The target is an OmpR/PhoB-type domain-containing protein from Candidatus Curtissbacteria.

Target sequence: MAGERVSMILLFPEEQRASVVKALNTIDGVRVMEPSPVFNHEYFTFDSRQHTIRANGKSVHLAPVESRLMSLLALNVNEVVTKEDLICFALQTDVICDSDMQTLKTHVYYLRRKLDPIVDGSEAIERIVKVGYKLVDKSLC

Starting minibinder sequence: GRRALLRVRLRYDRRRGRARRAVPLGPATPDALADLLRNANVRFFPAPPRVRRRLLRALAPVFARQ

The predicted pose of the binder on its target:
């Protein structure tokens, strides 16, 4: 029987993990998994445990905020992640301040610069004005 | 506080998994449930509307007591 398969990423406060997993397990047909630490983009490999981007035999280290940005973007590749969600996860804050958008832009800039030797960083991490950012992988469209 | 990520996969039988009657969202409409979980800092990516509503219903009790 063909069933529709759905896969999604849930972002939530860490202290609620056990309760969230318990609640999700009450739903028939739900599988709860840790996200893979490794993402294979068409042109590079991102490893969230090692905080690295690898391509062409070379490895580039990502700062912690850059690694968290890439983690959330890669888990949602080709889908827009809102600026609010990127701020909350990458900056690890529950409260969004006025300056956080500029801080987000700065860290995306640094991440794009680290991608530039491999791909056009601005093309790979596309800004959707007033909404957020998207990691683009045309091979997965 | 720290944020967590989980991947959630659901095999959704169209006949069995689709409510023939929408989840009653009277005072707690889809937007109201989403706002409740947003206030508890819960997000879903990407989520088809029917799957999102099912997950919201399961998760709402976890966060309604906060």
């Amino acid at each position: 029987m063909a069933g529709e398969r759905v896969s999604m990423i849930l972002l939530f406060p860490e202290e609620q993990r056990a309760s969230v997993v318990k609640a999700l397990n009450t739903i028939d047909g739900v599988r709860v998994m840790e996200p893979s630490p490794v993402f294979n983009h068409e042109y590079f490999t991102f490893d969230s445990r090692q905080h690295t981007i690898r391509a062409n035999g070379k490895s580039v280290h990502l700062a912690p905020v850059e690694s968290r940005l890439m983690s959330l973007l890669a888990l949602n590749v080709n889908e827009v992640v809102t600026k609010e969600d990127l701020i909350c996860f990458a900056l690890q804050t529950d409260v969004i301040c006025d300056s956080d958008m500029q801080t987000l832009k700065t860290h995306v800039y640094y991440l794009r610069r680290k991608l530039d030797p491999i791909v056009d960083g601005s093309e790979a991490i596309e800004r959707i004005v007033k909404v957020g950012y998207k990691l683009v992988d045309k091979s997965l469209c | 506080g720290r944020r967590a990520l989980l991947r959630v996969r659901l095999r959704y039988d169209r006949r069995r998994g689709r409510a023939r009657r929408a989840v009653p969202l009277g005072p707690a409409t889809p937007d109201a449930l989403a706002d409740l979980l947003r206030n508890a800092n819960v997000r879903f990516f990407p989520a088809p509307p029917r799957v999102r509503r099912r997950l919201l219903r399961a998760l709402a009790p976890v966060f309604a007591r906060q």

Every structure here is a computed model, so read each effect on binding as a prediction and not a measurement.

Step 1 replaces A with R at position 58, in the binder's second helix. The thing to know about this replacement is that it weakens the predicted interaction with the target. Neither version settles into a reliable pose, so no contact can explain the drop. The starting design remains the parent sequence.

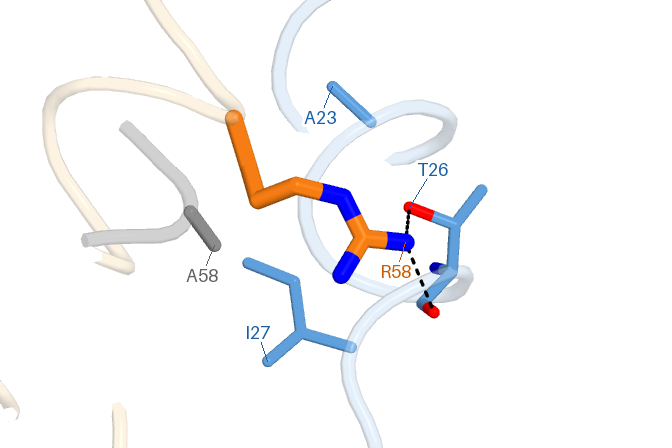
A to R at position 58 near target A23, T26 and I27, with the old side chain in gray, the new one in orange and the target's residues in blue. The close-ups each come from a single predicted structure, whose polar contacts are dashed; the description keeps to bonds found in a majority of the models.

Step 2 makes three replacements: R to P at position 9 in the first strand, R to Q at 43 in the second strand, and L to K at 55 in the second helix. Honestly, this mutant looks like a setback for predicted binding. Proline lacks the backbone NH used in strand pairing, but with the pose still uncertain, no single change can be blamed.

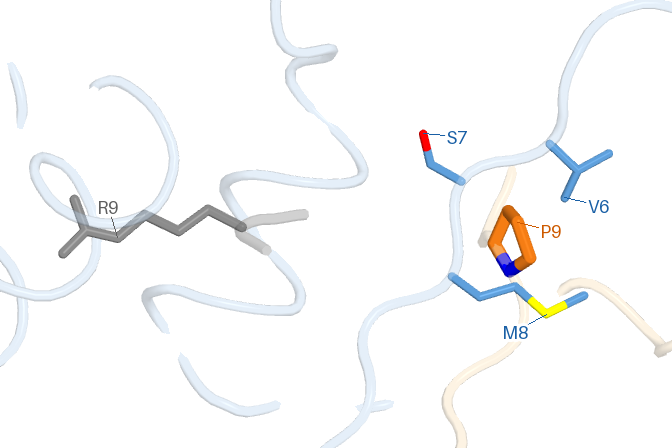
R to P at position 9 with target V6, S7 and M8, the old binder overlaid on the new pose.

Step 3 tries R to A at position 9. Its computed effect on binding, judged against the parent sequence, is neutral. A pose does emerge, with binder A9 hydrogen bonding to target R31, backbone to backbone. That bond needs no long side chain, but it brings no clear gain, and the replacement is not kept.

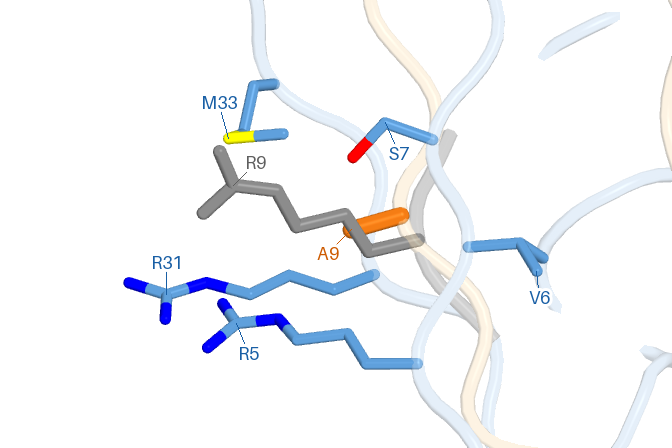
R to A at position 9 with target R5, V6, S7, R31 and M33, the old binder overlaid on the new pose.

Step 4 returns to the second helix with A to D at position 58. With this replacement, the modelled association with the target seems to deteriorate. There is again no trustworthy pose to inspect. Both a positive and a negative side chain have now fared worse than alanine, which suggests that charge is unwelcome here.

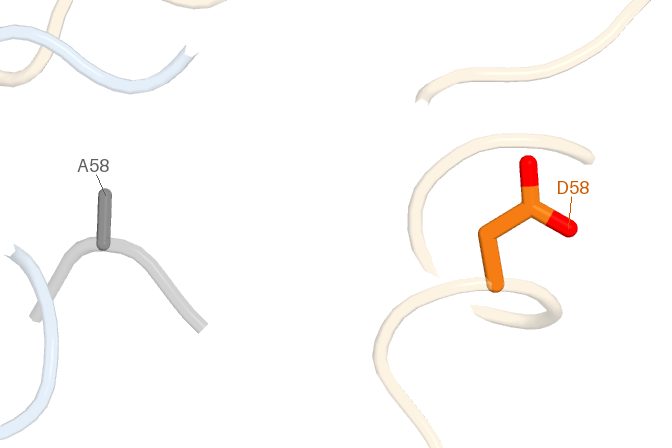
A to D at position 58, the old binder overlaid on the new pose, with no target residue near enough to draw.

Step 5 combines L to V at position 6 and R to Y at 9, both in the first strand, with L to R at 59 in the second helix. This variant may well bind less tightly than the parent sequence, the prediction says. It trims one leucine and swaps another for a charge, but its placement is too uncertain to show what matters.

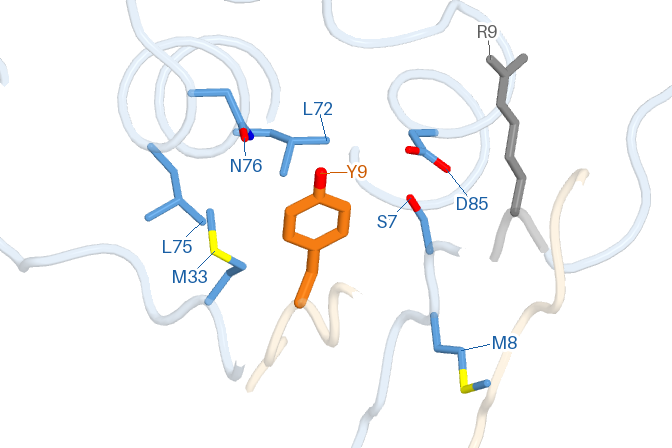
R to Y at position 9 with target S7, M8, M33 and L72, among others, the old binder overlaid on the new pose.

Step 6 changes L to D at position 55. What to know here is that the interaction is predicted to weaken. Aspartate is a poor helix former and costly to bury, either of which could matter, though there are no reliable contacts to check.

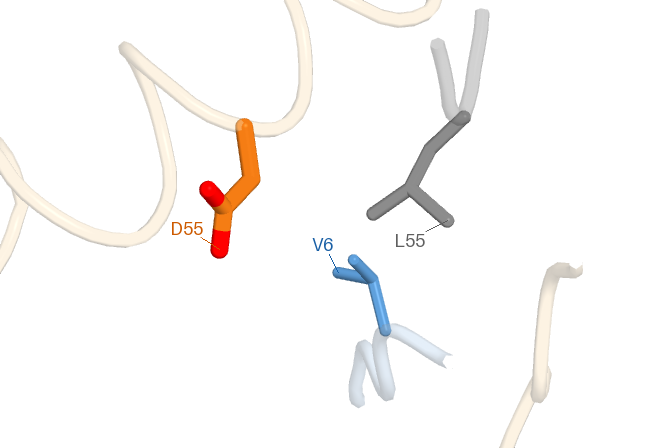
L to D at position 55 with target V6, the old binder overlaid on the new pose.

Step 7 is R to Q at position 7, in the first strand. Honestly, the mutant looks like a wash in the model. It does take up a defined pose: binder Q7 hydrogen bonds to target S7 and N76, rests against I9, M33 and L72, and pairs its backbone with M33. Glutamine suits this mix of polar and greasy neighbors, yet the parent sequence stays as it is.

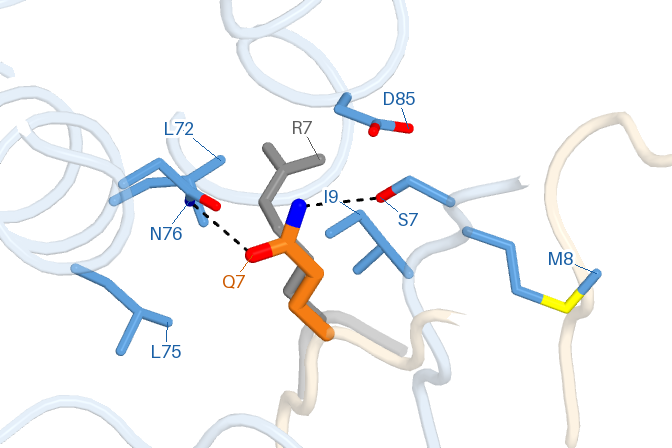
R to Q at position 7 with target S7, I9, L72 and N76, among others, the old binder overlaid on the new pose.

Step 8 swaps R for W at position 54, in the second helix. The predicted effect on binding is about nil. A large aromatic ring offers plenty of surface to bury, but the binder finds no dependable pose with it, and the change is dropped.

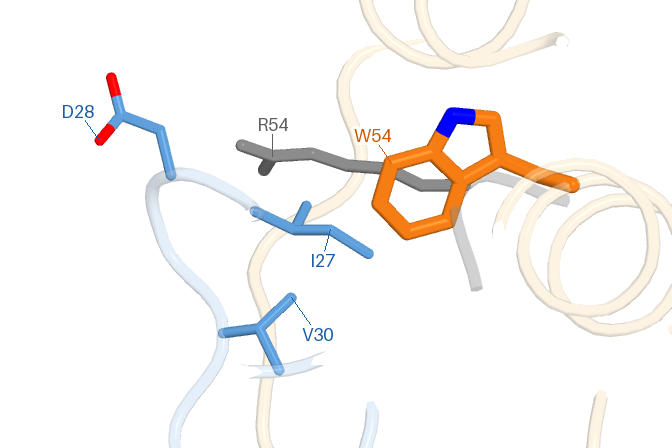
R to W at position 54 with target I27, D28 and V30.

Step 9 changes N to G at position 41, in the loop before the second strand. With it, the predicted association seems to improve greatly, and this becomes the parent sequence. Binder G41 only grazes target L11, F12 and P13, so its own contacts hardly explain the gain. Glycine may permit a backbone turn, or a close approach, that a side chain hinders.

The binder now has a well-defined pose. Its first strand pairs with the target around R31, its second pairs with target I9 and L11, and binder L59 in the second helix lies against target L10, V20 and L24.

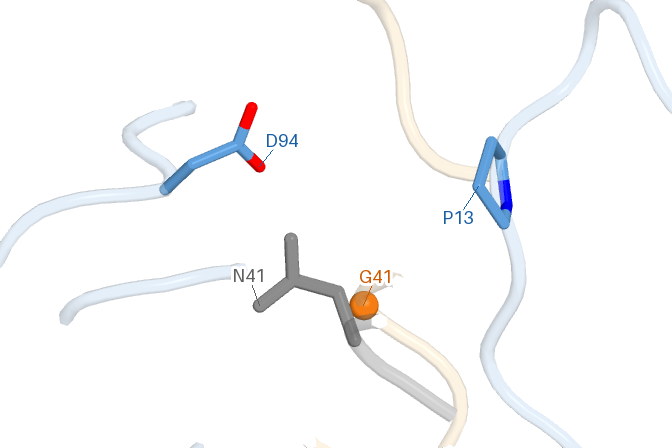
N to G at position 41 with target P13 and D94.

Step 10 replaces R with L at position 3, in the first strand. Taken alone, this variant is expected to bind less tightly than the parent sequence. Binder R3 lies against target L11 and F89 and forms a salt bridge with D94. Leucine keeps the target L11 contact and adds P13, C88 and a backbone hydrogen bond to Q92, but gives up F89 and the salt bridge. Binder F44 also loses target M8. The site seems to prefer arginine's combination of a greasy stem and a charged tip.

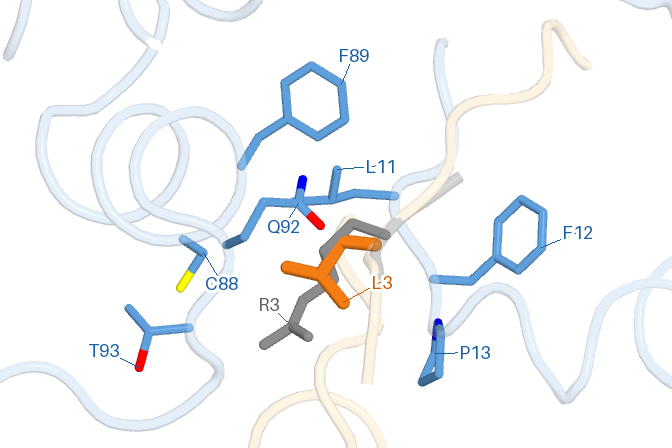
R to L at position 3 with target L11, P13, C88, F89 and Q92, among others.

Step 11 puts N in place of G at position 1. The thing to know is that this leaves the predicted interaction about where it was. Binder G1 brushes target E15 and Q92, while N1 brushes R68 and Q92, and binder R54 picks up target I27. Trading one glancing contact for another seems to count for little, and glycine stays.

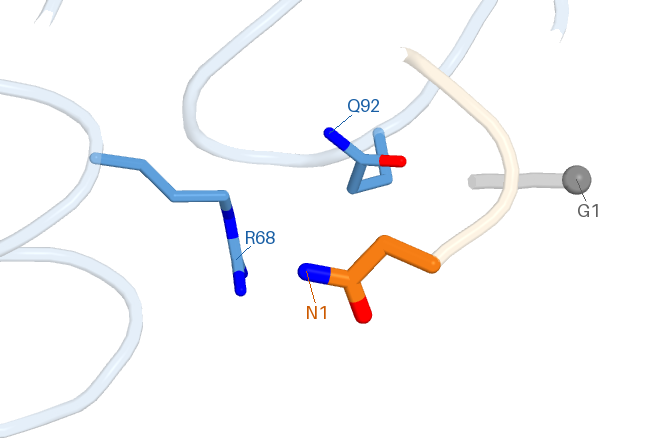
G to N at position 1 with target R68 and Q92, the old binder overlaid on the new pose.

Step 12 brings F to Y at position 45 in the second strand, with R to H at 50 and V to F at 51 in the second helix. Honestly, the mutant looks like a big step backward in predicted binding. Binder F45 sits among target I9, L11, L72, N76 and D85. Tyrosine keeps the backbone bond to target I9 but trades L72 and N76 for C88, perhaps to accommodate its hydroxyl.

Binder position 50 loses its faint touch on target E4, and 51 loses its packing on target V6. Elsewhere the binder gains contacts with target L75, M8 and Q16 and loses others with S7 and G29. The damage cannot be assigned to one replacement.

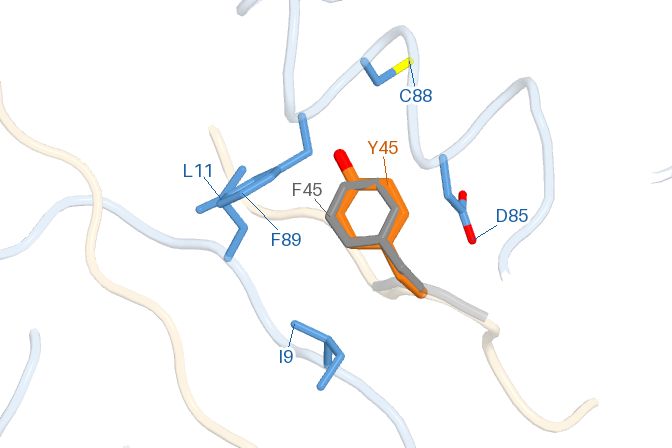
F to Y at position 45 with target I9, L11, D85, C88 and F89, the old binder overlaid on the new pose.

Step 13 combines L to F at position 5, R to F at 54 and L to V at 59. The effect on computed binding is a large reduction, and the pose becomes unreliable. In the parent sequence, binder L5 nestles against target I9, L11 and F89, binder L59 covers target L10, V20 and L24, and binder R54 only skims target I27 and D28. All the new residues are hydrophobic, so shape may matter as much as greasiness, though their effects are not separated.

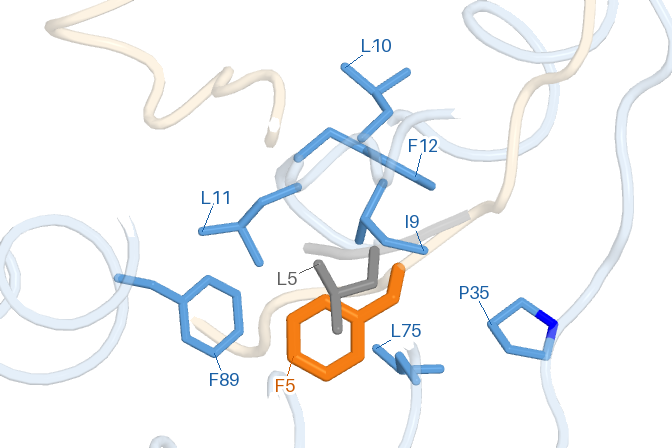
L to F at position 5 with target I9, L11 and F89, among others.

Step 14 changes R to Y at position 43. With this replacement, the modelled association seems to deteriorate sharply, leaving no credible pose. Binder R43 pairs its backbone with target L11, lies against L11 and D85, and forms a salt bridge with D85. Tyrosine cannot supply that positive charge, a likely reason for the loss.

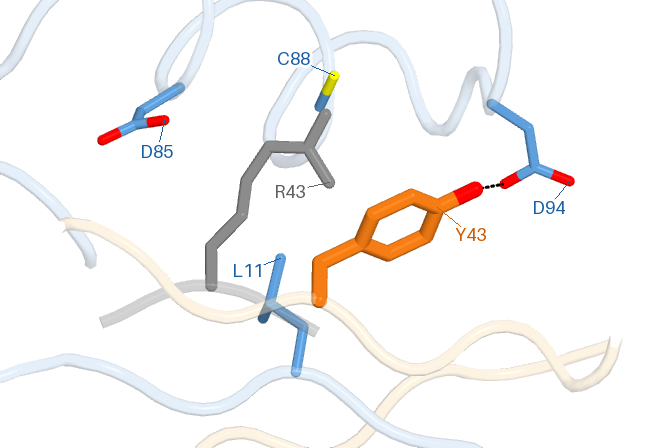
R to Y at position 43 with target L11, D85, C88 and D94.

Step 15 tries G to D at position 41. On its own, this variant is predicted to bind far less tightly than the parent sequence. Glycine's light touch on target L11, F12 and P13 gives way to an uncertain pose. Neutral asparagine and charged aspartate both do badly here, so the trouble is probably the presence of a side chain more than its charge.

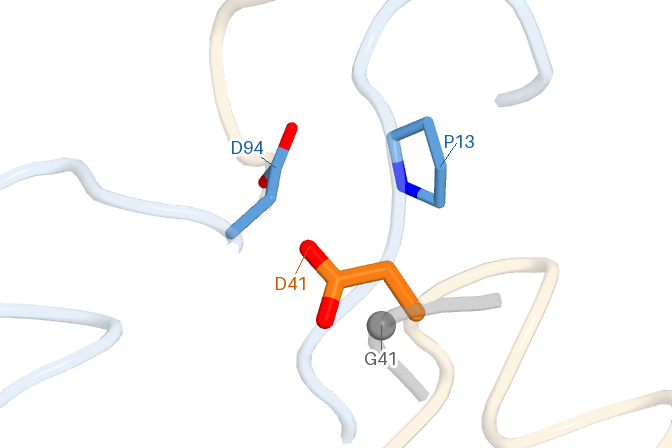
G to D at position 41 with target P13 and D94.

Step 16 replaces P with N at position 46, just after the second strand. The thing to know is that it strengthens the predicted interaction, giving a new parent sequence. Binder P46 packs against target M8, whereas N46 only skirts V6, S7, M8, N76 and E79. Binder A47 takes up contact with target M8, while binder F44, F45 and V51 lose target M8, L11 and V6, respectively. These contacts do not readily explain a gain, but removing proline's rigid ring may let the loop settle better.

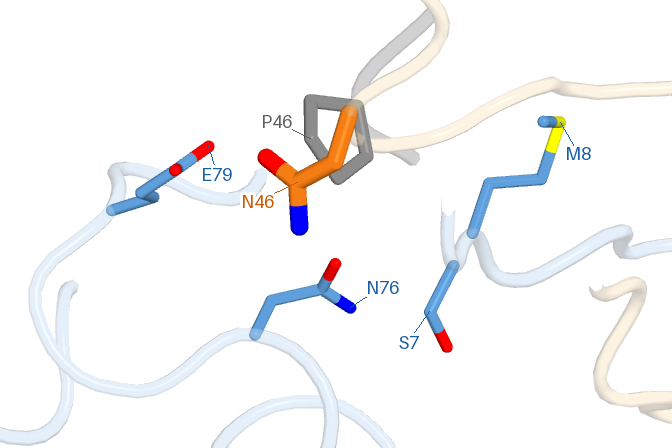
P to N at position 46 with target S7, M8, N76 and E79.

Step 17 makes G to S at position 1, R to A at 9 and R to L at 52. Honestly, the mutant looks like an improvement in predicted binding, and all three replacements enter the parent sequence. Where glycine merely brushed the target, binder S1 hydrogen bonds to target E15 and D94. Binder A9 gives up arginine's packing on target S7 and M33 but keeps the backbone bond to R31.

Position 52, in the second helix, has no lasting target contact either way, and binder L59 loses target L10. The serine's bonds are a tempting explanation, especially as A9 alone was neutral in the starting design, but the credit belongs to the group.

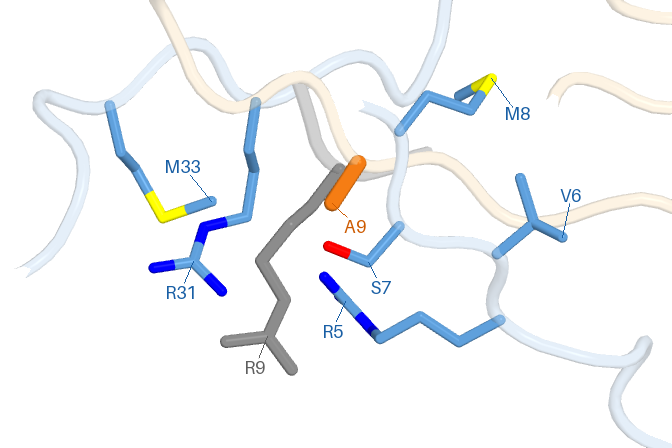
R to A at position 9 with target R5, S7, R31 and M33, among others.

Step 18 changes F to R at position 44, in the second strand. Judged against the parent sequence, the effect is a steep fall in predicted binding. Binder F44 packs on target L10, while arginine instead hydrogen bonds to target N76 and the backbone of V80 and lies against D85. Binder R43 and F45 lose their backbone bonds to target L11 and I9, and binder R3 loses target F89. New contacts with target L24, E4 and L10 apparently cannot make up for the unpaired strand, and the change is dropped.

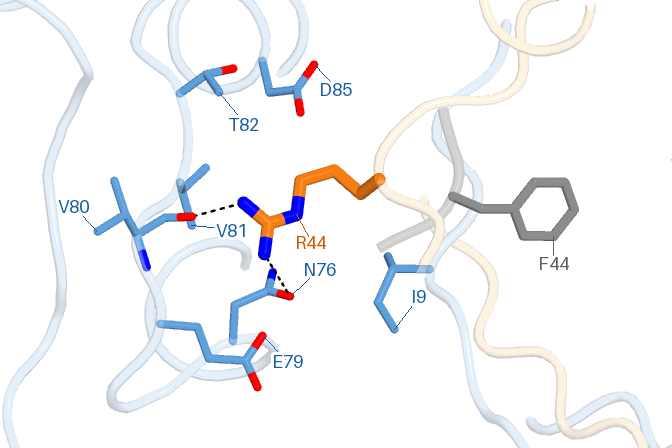
F to R at position 44 with target N76, V80 and D85, among others.

The best design comes from step 17 and carries S1, A9, G41, N46 and L52. It has a confidently modelled interface and is predicted to bind far better than the starting design.

Final sequence: SRRALLRVALRYDRRRGRARRAVPLGPATPDALADLLRNAGVRFFNAPPRVLRRLLRALAPVFARQ

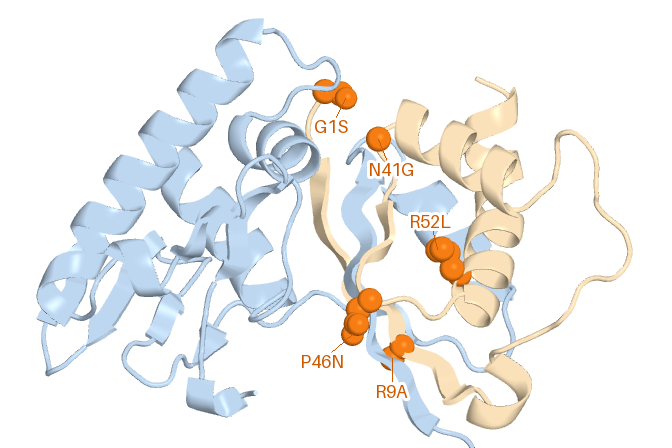
The whole final complex, with the target in pale blue, the binder in pale orange and the side chains that differ from the start as orange spheres.

What the predictions favor against this target is strand pairing supported by well-fitted side chains. Binder residues 2, 4, 6, 8, 10 and 12 make backbone bonds along the target from E14 back to E4, binder 7 and 9 pair with target M33 and R31, and binder 43 and 45 pair with target L11 and I9. Glycine at binder position 41 gives the clearest gain, and asparagine does better than proline at 46.

The favored designs keep hydrophobic residues in place: binder L5 against target L11, L72 and F89, binder F44 against target L10, and binder F45 against target I9 and L72. The second helix adds binder V51 and L55 on target M8, A58 on target I27, and L59 on target V20 and L24. Arginines at binder positions 3 and 43 meet target D94 and D85, and serine at 1 may help by reaching target E15 and D94.

The predictions argue against asparagine or aspartate at binder position 41, against giving up the arginine at 3 or 43, and against charges at 44, 55 or 58, although the evidence at 55 and 58 comes from uncertain poses. They also discourage trading backbone pairing for new side-chain contacts.